The target is the molybdopterin synthase sulfur carrier subunit from Novosphingobium.

Target sequence: MSASPLRIVIMPPFDKEFFGAERLSIDAGNLFELVEKLDAQAAGFARIAGARVHLAVDGVLETDWTRPLADASEVIVLPRVGGG

Starting minibinder sequence: SELARKVRKLEAIIKVFLDSVRGTVANLNRDGKFGSPGNNNEALRLLDELVADIQDIAEEVKRTGSSVTDALRKVFRKVWDFVDAVEAIVASN

Modelled complex:
Amino acid sequence: MSASPLRIVIMPPFDKEFFGAERLSIDAGNLFELVEKLDAQAAGFARIAGARVHLAVDGVLETDWTRPLADASEVIVLPRVGGG
Amino acid sequence: SELARKVRKLEAIIKVFLDSVRGTVANLNRDGKFGSPGNNNEALRLLDELVADIQDIAEEVKRTGSSVTDALRKVFRKVWDFVDAVEAIVASN
Repeated sequence: MSASPLRIVIMPPFDKEFFGAERLSIDAGNLFELVEKLDAQAAGFARIAGARVHLAVDGVLETDWTRPLADASEVIVLPRVGGG
Repeated sequence: SELARKVRKLEAIIKVFLDSVRGTVANLNRDGKFGSPGNNNEALRLLDELVADIQDIAEEVKRTGSSVTDALRKVFRKVWDFVDAVEAIVASN
């Protein structure tokens, strides 16, 4: 395993709602694992992630959360802005 | 070149969220949730303000090379302020 810790950037509202921080450092092999580790730091996050969260890997929105993150440096945790 | 690349990524993220915001307003209007033409016009005015504010933030990054992450944070604060304002209009009906 050669993954380095990812720089995690937490966007509003999640910085205040869940984490109490705007930045975290987390080692994860894919985005599902990242969400699990984020939930471990802030209970309830994984439950809403599918409906309320977008993730951008190195500045590009990523919809396949199973993709390996071996070459990634940064993940931005973004809100989905829902329709309805 | 690196600044230009960062700005393009910022603009791509912004586009996704602006498209979502436009869709939200369109859905609320279609479903009658604004309750009046006056309220619909106010929501559209707030949307125009949001777009202008976000364009100003993106242009500041282009002009000054300021932090793209900080710019994106400002963008999302403005988006959430807009969402709150639109929800207040809906709730007033």

All structures here are computer models, and every effect on binding is predicted from them rather than measured.

The first variant swaps K to M at position 9 and R to V at position 73. Against the starting design, our incumbent, this is predicted to give a poorer binder. Binder K9, on helix 1, hydrogen-bonds to the backbone of target D58. Binder R73, on helix 3, bonds to the backbone of target I10 and forms salt bridges with D15 and E22. Nonpolar side chains cannot do either job, and the variant has no reliable placement on the target.

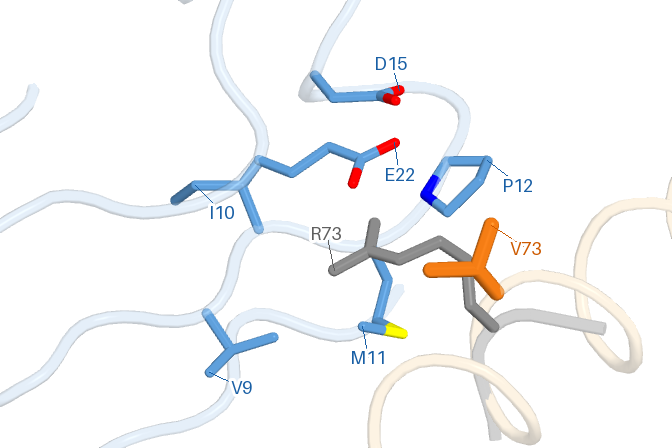
R to V at position 73, with the old side chain gray, the new one orange, and target residues including I10, D15 and E22 blue. Only one of the repeated predictions is pictured each time, with dashes for its possible hydrogen bonds; the discussion ignores those that don't recur across predictions.

Swapping F to I at position 17 and T to W at position 69 has weakened binding as its predicted consequence. Binder F17 lies against target H54, L78, P79 and V81, while binder T69 only grazes target V9, M11, R23 and E74. The variant's binding mode is uncertain, so neither swap can be blamed alone.

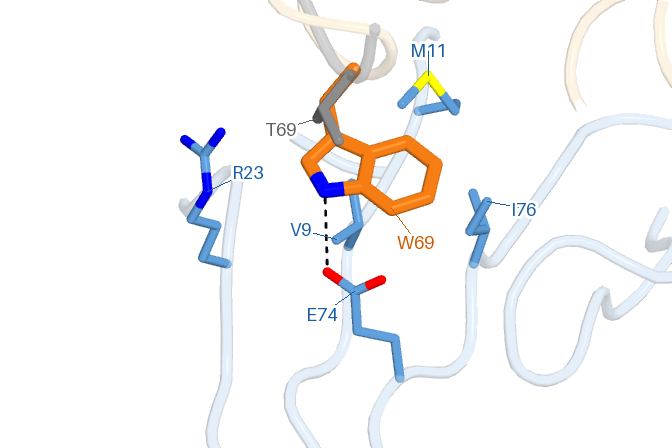
T to W at position 69, with target V9, M11, R23, E74 and I76.

Swapping V to R at position 21 and R to Q at position 77 is flagged in the prediction for a possible affinity loss. Binder V21 only brushes target V81, and binder R77 has no steady partner. The variant cannot be placed reliably, and these sparse contacts do not explain why.

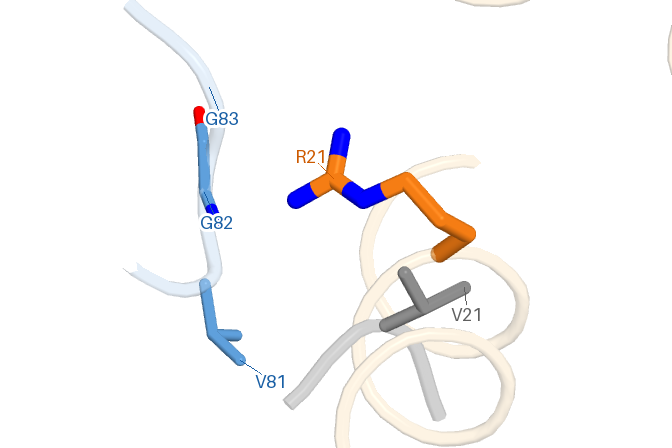
V to R at position 21, with target V81, G82 and G83.

After S to E at position 20 and L to E at position 28, predicted binding is far better than the incumbent's. On helix 1, binder S20 hardly reaches target V81. The longer glutamate rests against it and hydrogen-bonds to its backbone and to target H54. Position 28 has no steady contact before or after, so E20 is the likelier contributor. This variant becomes the incumbent.

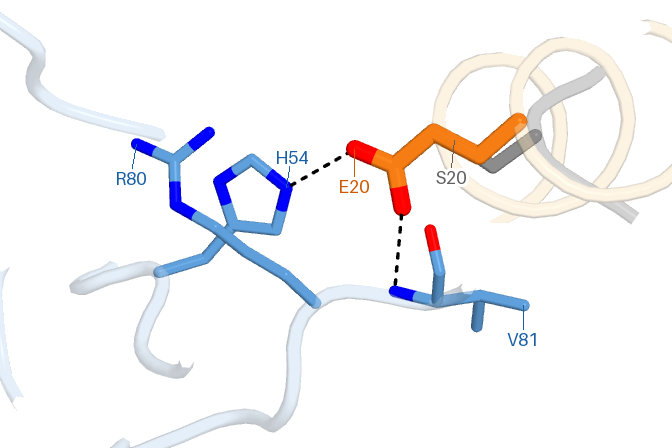
S to E at position 20, with target H54, R80 and V81.

Against this incumbent, I to K at position 13 with R to Y at position 73 is predicted to give a far poorer binder. Binder I13 sits against target L61, a nonpolar neighbour ill suited to lysine. Binder R73 hydrogen-bonds to the target backbone at I10 and E22, which tyrosine probably cannot reproduce. No dependable complex emerges.

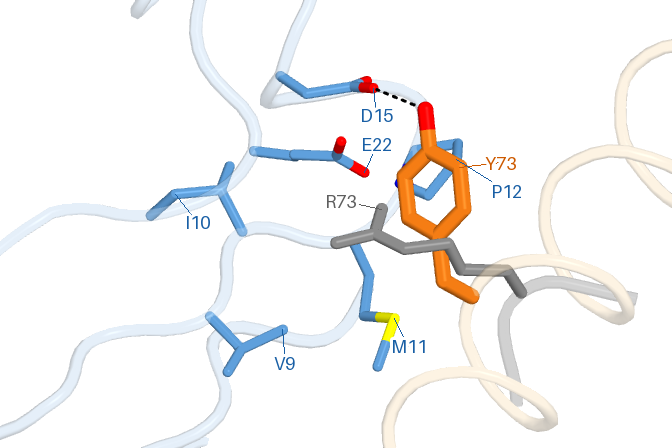
R to Y at position 73, with target I10, M11, D15 and E22.

For F to K at position 76 and W to V at position 80, the computed consequence is greatly weakened binding. These helix 3 rings cover a nonpolar patch, F76 meeting target M11, L78 and P79, and W80 meeting target P13 and P79. A charged side chain and a small one presumably cover it poorly, and the variant finds no convincing fit.

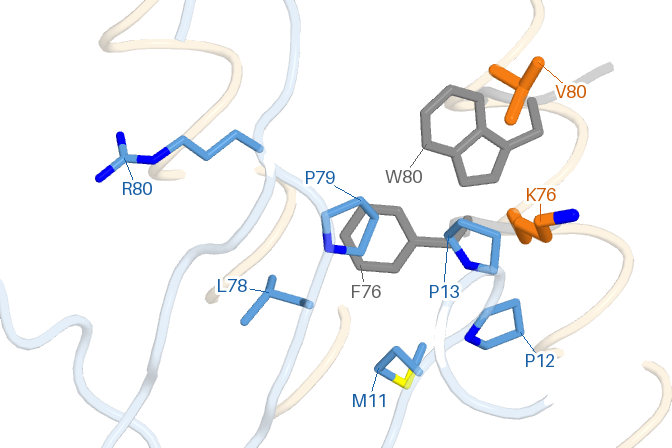
F to K at position 76 and W to V at position 80, with target M11, P12, P13, L78 and P79.

Swapping E to G at position 49 is flagged as making little difference to predicted affinity. Neither residue at this helix 2 position has a steady target contact. Binder R73 gains a salt bridge with target E22, without evident benefit, and the incumbent stays.

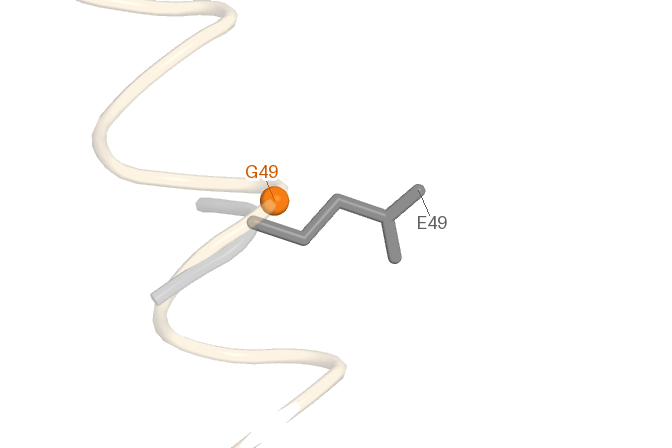
E to G at position 49, with no target residue near enough to draw.

After E to K at position 20 and L to K at position 72, modelled binding is far worse than the incumbent's. Lysine cannot accept hydrogen bonds as binder E20 can beside target H54 and V81. It also brings a charge to where binder L72 meets the nonpolar target M11. Either change could explain why the variant has no trustworthy placement.

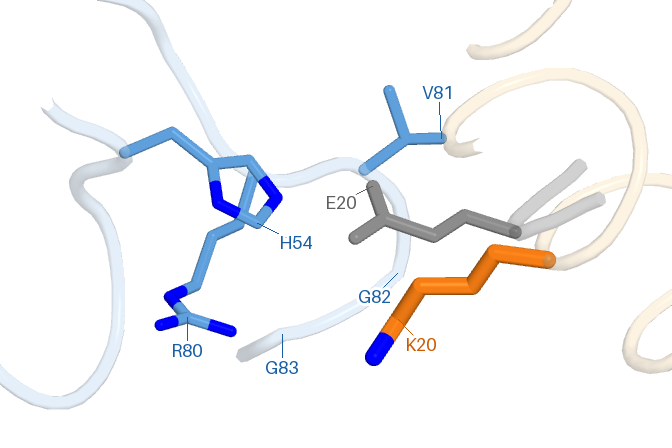
E to K at position 20, laid onto the earlier design's pose, with target H54, R80 and V81.

Against the incumbent, A to I at position 58 with T to A at position 69 is predicted to give a better binder. Position 58, on helix 2, stays out of steady contact. Binder T69 leans on target M11, whereas alanine meets target V9. Binder R73 also gains a salt bridge with target E22, and binder W80 a hydrogen bond to the backbone of target P12. Perhaps the smaller residue lets helix 3 settle better. Both swaps are carried forward.

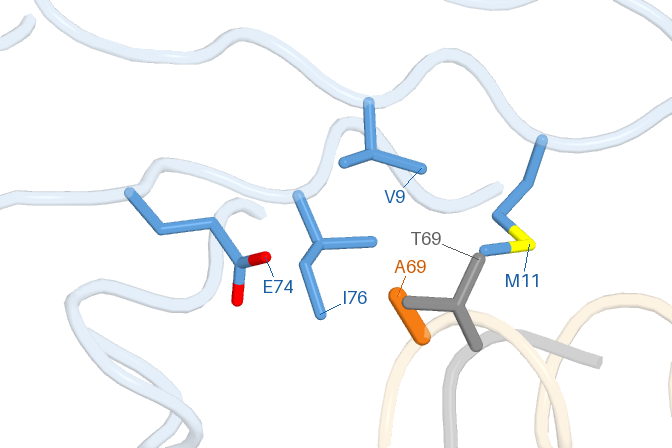
T to A at position 69, with target V9, M11, E74 and I76.

Swapping R to N at position 73 and F to D at position 76 has the expected consequence of much weaker binding. Asparagine cannot keep arginine's salt bridges to target D15 and E22, and aspartate would put a charge against target M11, L78 and P79. Both are plausible causes, though the variant's own contacts are unresolved.

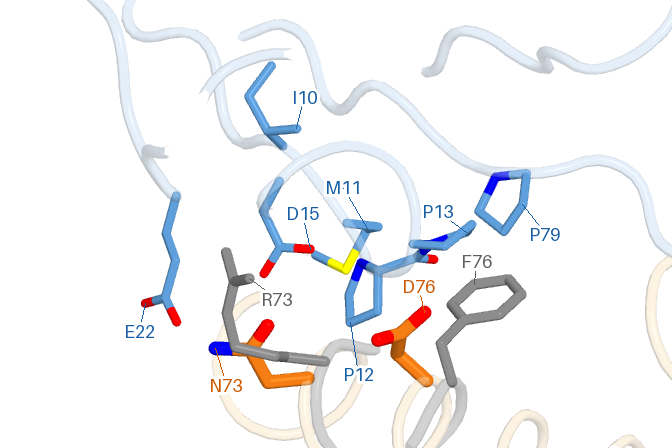
F to D at position 76 and R to N at position 73, laid onto the earlier design's pose, with target M11, D15, E22 and P79.

Swapping V to I at position 68 and R to N at position 77 is flagged for a possible gain in computed affinity. Binder V68 skims target I76, and isoleucine also reaches toward target G59. Binder N77 brushes target P12, where arginine has no steady contact. Elsewhere, binder I13 now meets target G59, and binder R73 meets target P12. The fit appears snugger, and both swaps join the incumbent.

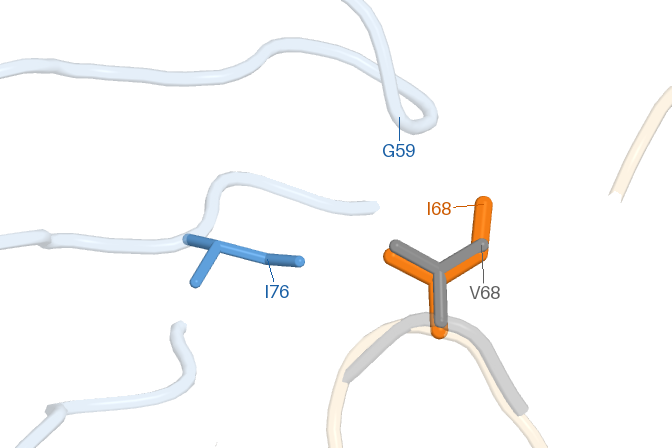
V to I at position 68, with target G59 and I76.

After F to I at position 17 alone, predicted binding is better than the incumbent's. The ring lies against target H54 and L78, while isoleucine only grazes L78 and V81. However, binder E20 now nestles against target H54 and R80, and binder L72 reaches target I76, so removing the ring may give other residues room. The swap is kept. Its earlier, poorer showing could reflect the accompanying W69 or a background that lacked E20.

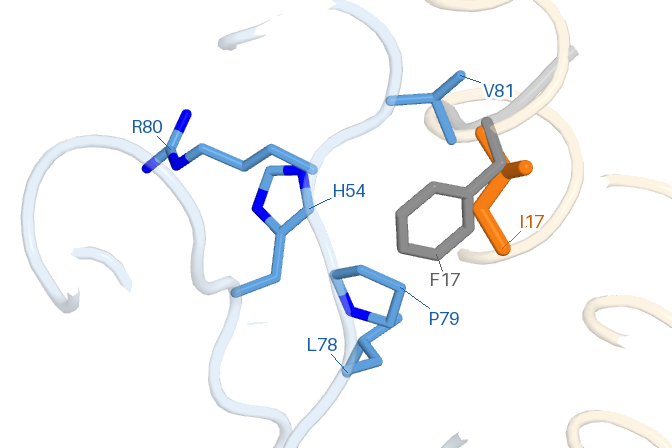
F to I at position 17, with target H54, L78, R80 and V81.

Against the incumbent, I to L at position 13 with V to H at position 16 is predicted to leave binding about unchanged. Leucine keeps isoleucine's contacts with target G59 and L61. Histidine keeps valine's contact with target L61 and adds a hydrogen bond to target H54, but binder E20 loses its close fit against target H54 and R80. Gain and loss may cancel, and neither swap is kept.

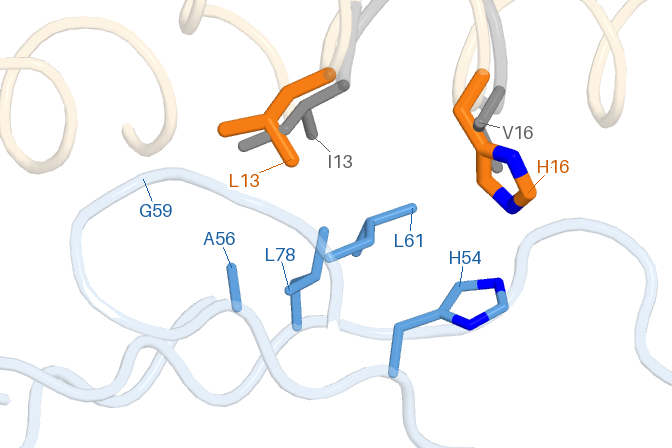
I to L at position 13 and V to H at position 16, with target H54, G59 and L61.

For A to M at position 69, the modelled consequence is weakened binding. Methionine retains alanine's contacts with target V9 and I76 and adds E74. Yet binder D70 loses its salt bridge with target R23, and binder I13 and L72 lose target G59 and I76, respectively. Bulk here may wedge the surfaces apart.

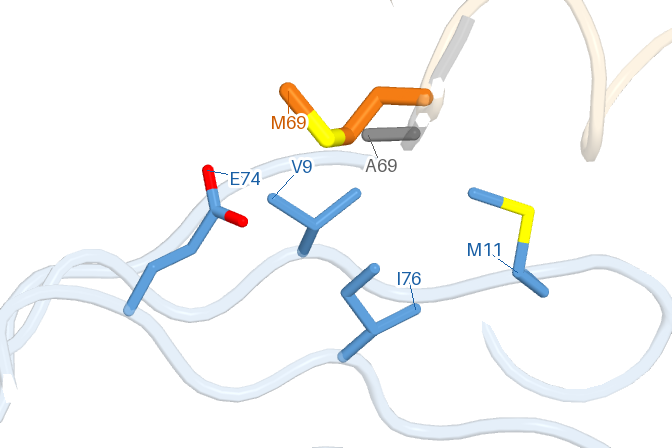
A to M at position 69, with target V9, M11, E74 and I76.

Swapping E to V at position 20 and A to V at position 69 is flagged for a large predicted affinity loss. Binder V20 still touches target V81 but gives up glutamate's hydrogen bonds and its contacts with target H54 and R80. Binder V69 keeps target V9 and I76, while binder I13, D70 and L72 lose the same contacts as with methionine. Lost polar bonds and added bulk may both contribute.

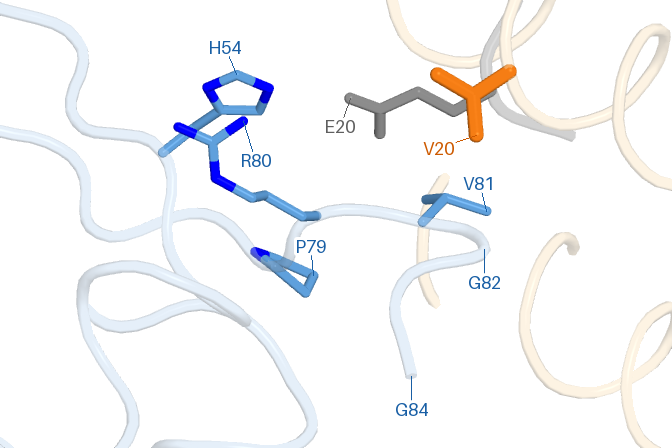
E to V at position 20, with target H54, R80 and V81.

After K to E at position 9, computed binding is on par with the incumbent's. Glutamate stays against target V60 but loses lysine's hydrogen bond to the backbone of target D58, and neither it nor binder I13 holds target G59. These contacts seem dispensable, though the incumbent keeps K9.

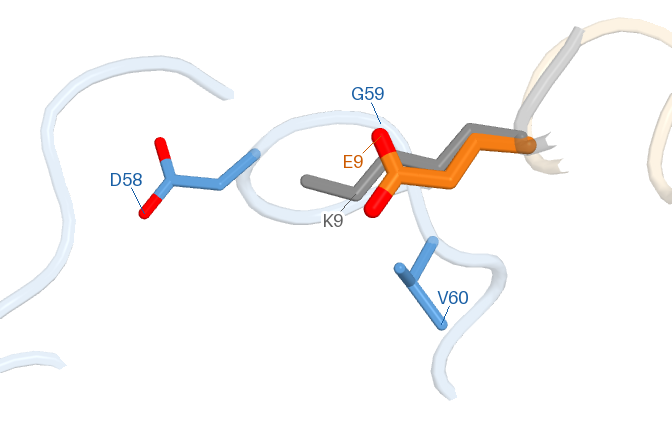
K to E at position 9, with target D58, G59 and V60.

Against the incumbent, V to M at position 21 with L to E at position 72 is predicted to give a far poorer binder. Binder V21 rests on target V81, and binder L72 on target M11 and I76. Burying a charge at position 72 is the likelier problem, but no reliable complex is available to separate the swaps.

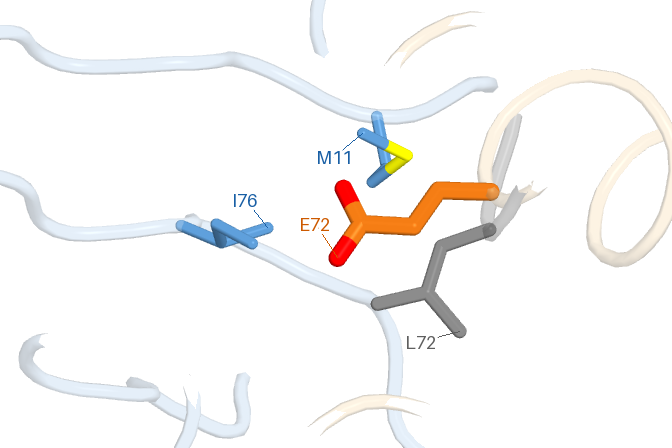
L to E at position 72, laid onto the earlier design's pose, with target M11 and I76.

The best design overall is the incumbent formed by the lone F to I swap at position 17. It also carries E20, E28, I58, I68, A69 and N77, and is predicted to bind far better than the start, with a confidently modelled interface.

Final sequence: SELARKVRKLEAIIKVILDEVRGTVANENRDGKFGSPGNNNEALRLLDELVADIQDIIEEVKRTGSSIADALRKVFNKVWDFVDAVEAIVASN

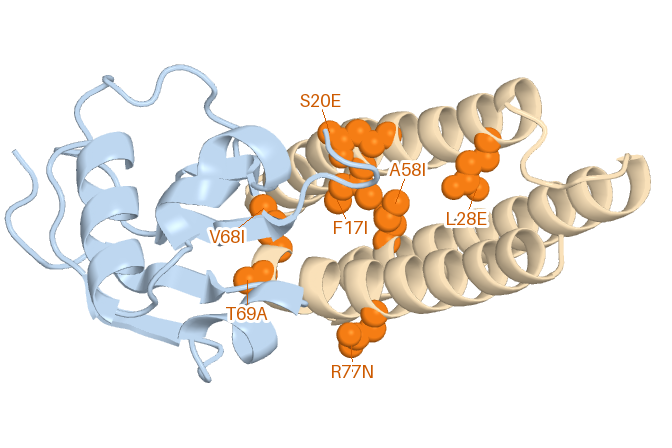
The whole final complex, with the target pale blue, the binder pale orange, and side chains that differ from the start as orange spheres.

The predictions favor a binder that engages this target with helices 1 and 3. On helix 3, they favor nonpolar L72 and aromatic F76 and W80 over the target's M11, P12, P13, I76, L78 and P79. Binder R73 supplies the reach and charge for the target's I10 backbone, D15 and E22, while binder D70 pairs with target R23. Position 69 does best small. The case for L72, R73, F76 and W80 rests on their contacts and on paired swaps, so their individual shares are uncertain.

On helix 1, the predictions favor glutamate at position 20 for hydrogen bonds to target H54 and V81, with isoleucine rather than phenylalanine nearby at 17. Aliphatic residues at binder positions 13 and 21 suit target L61 and V81, while positions 9 and 16 appear more tolerant. The changes to avoid are charges at the nonpolar positions 13, 72 and 76, bulk at 69, and loss of the binder's E20, R73 or W80.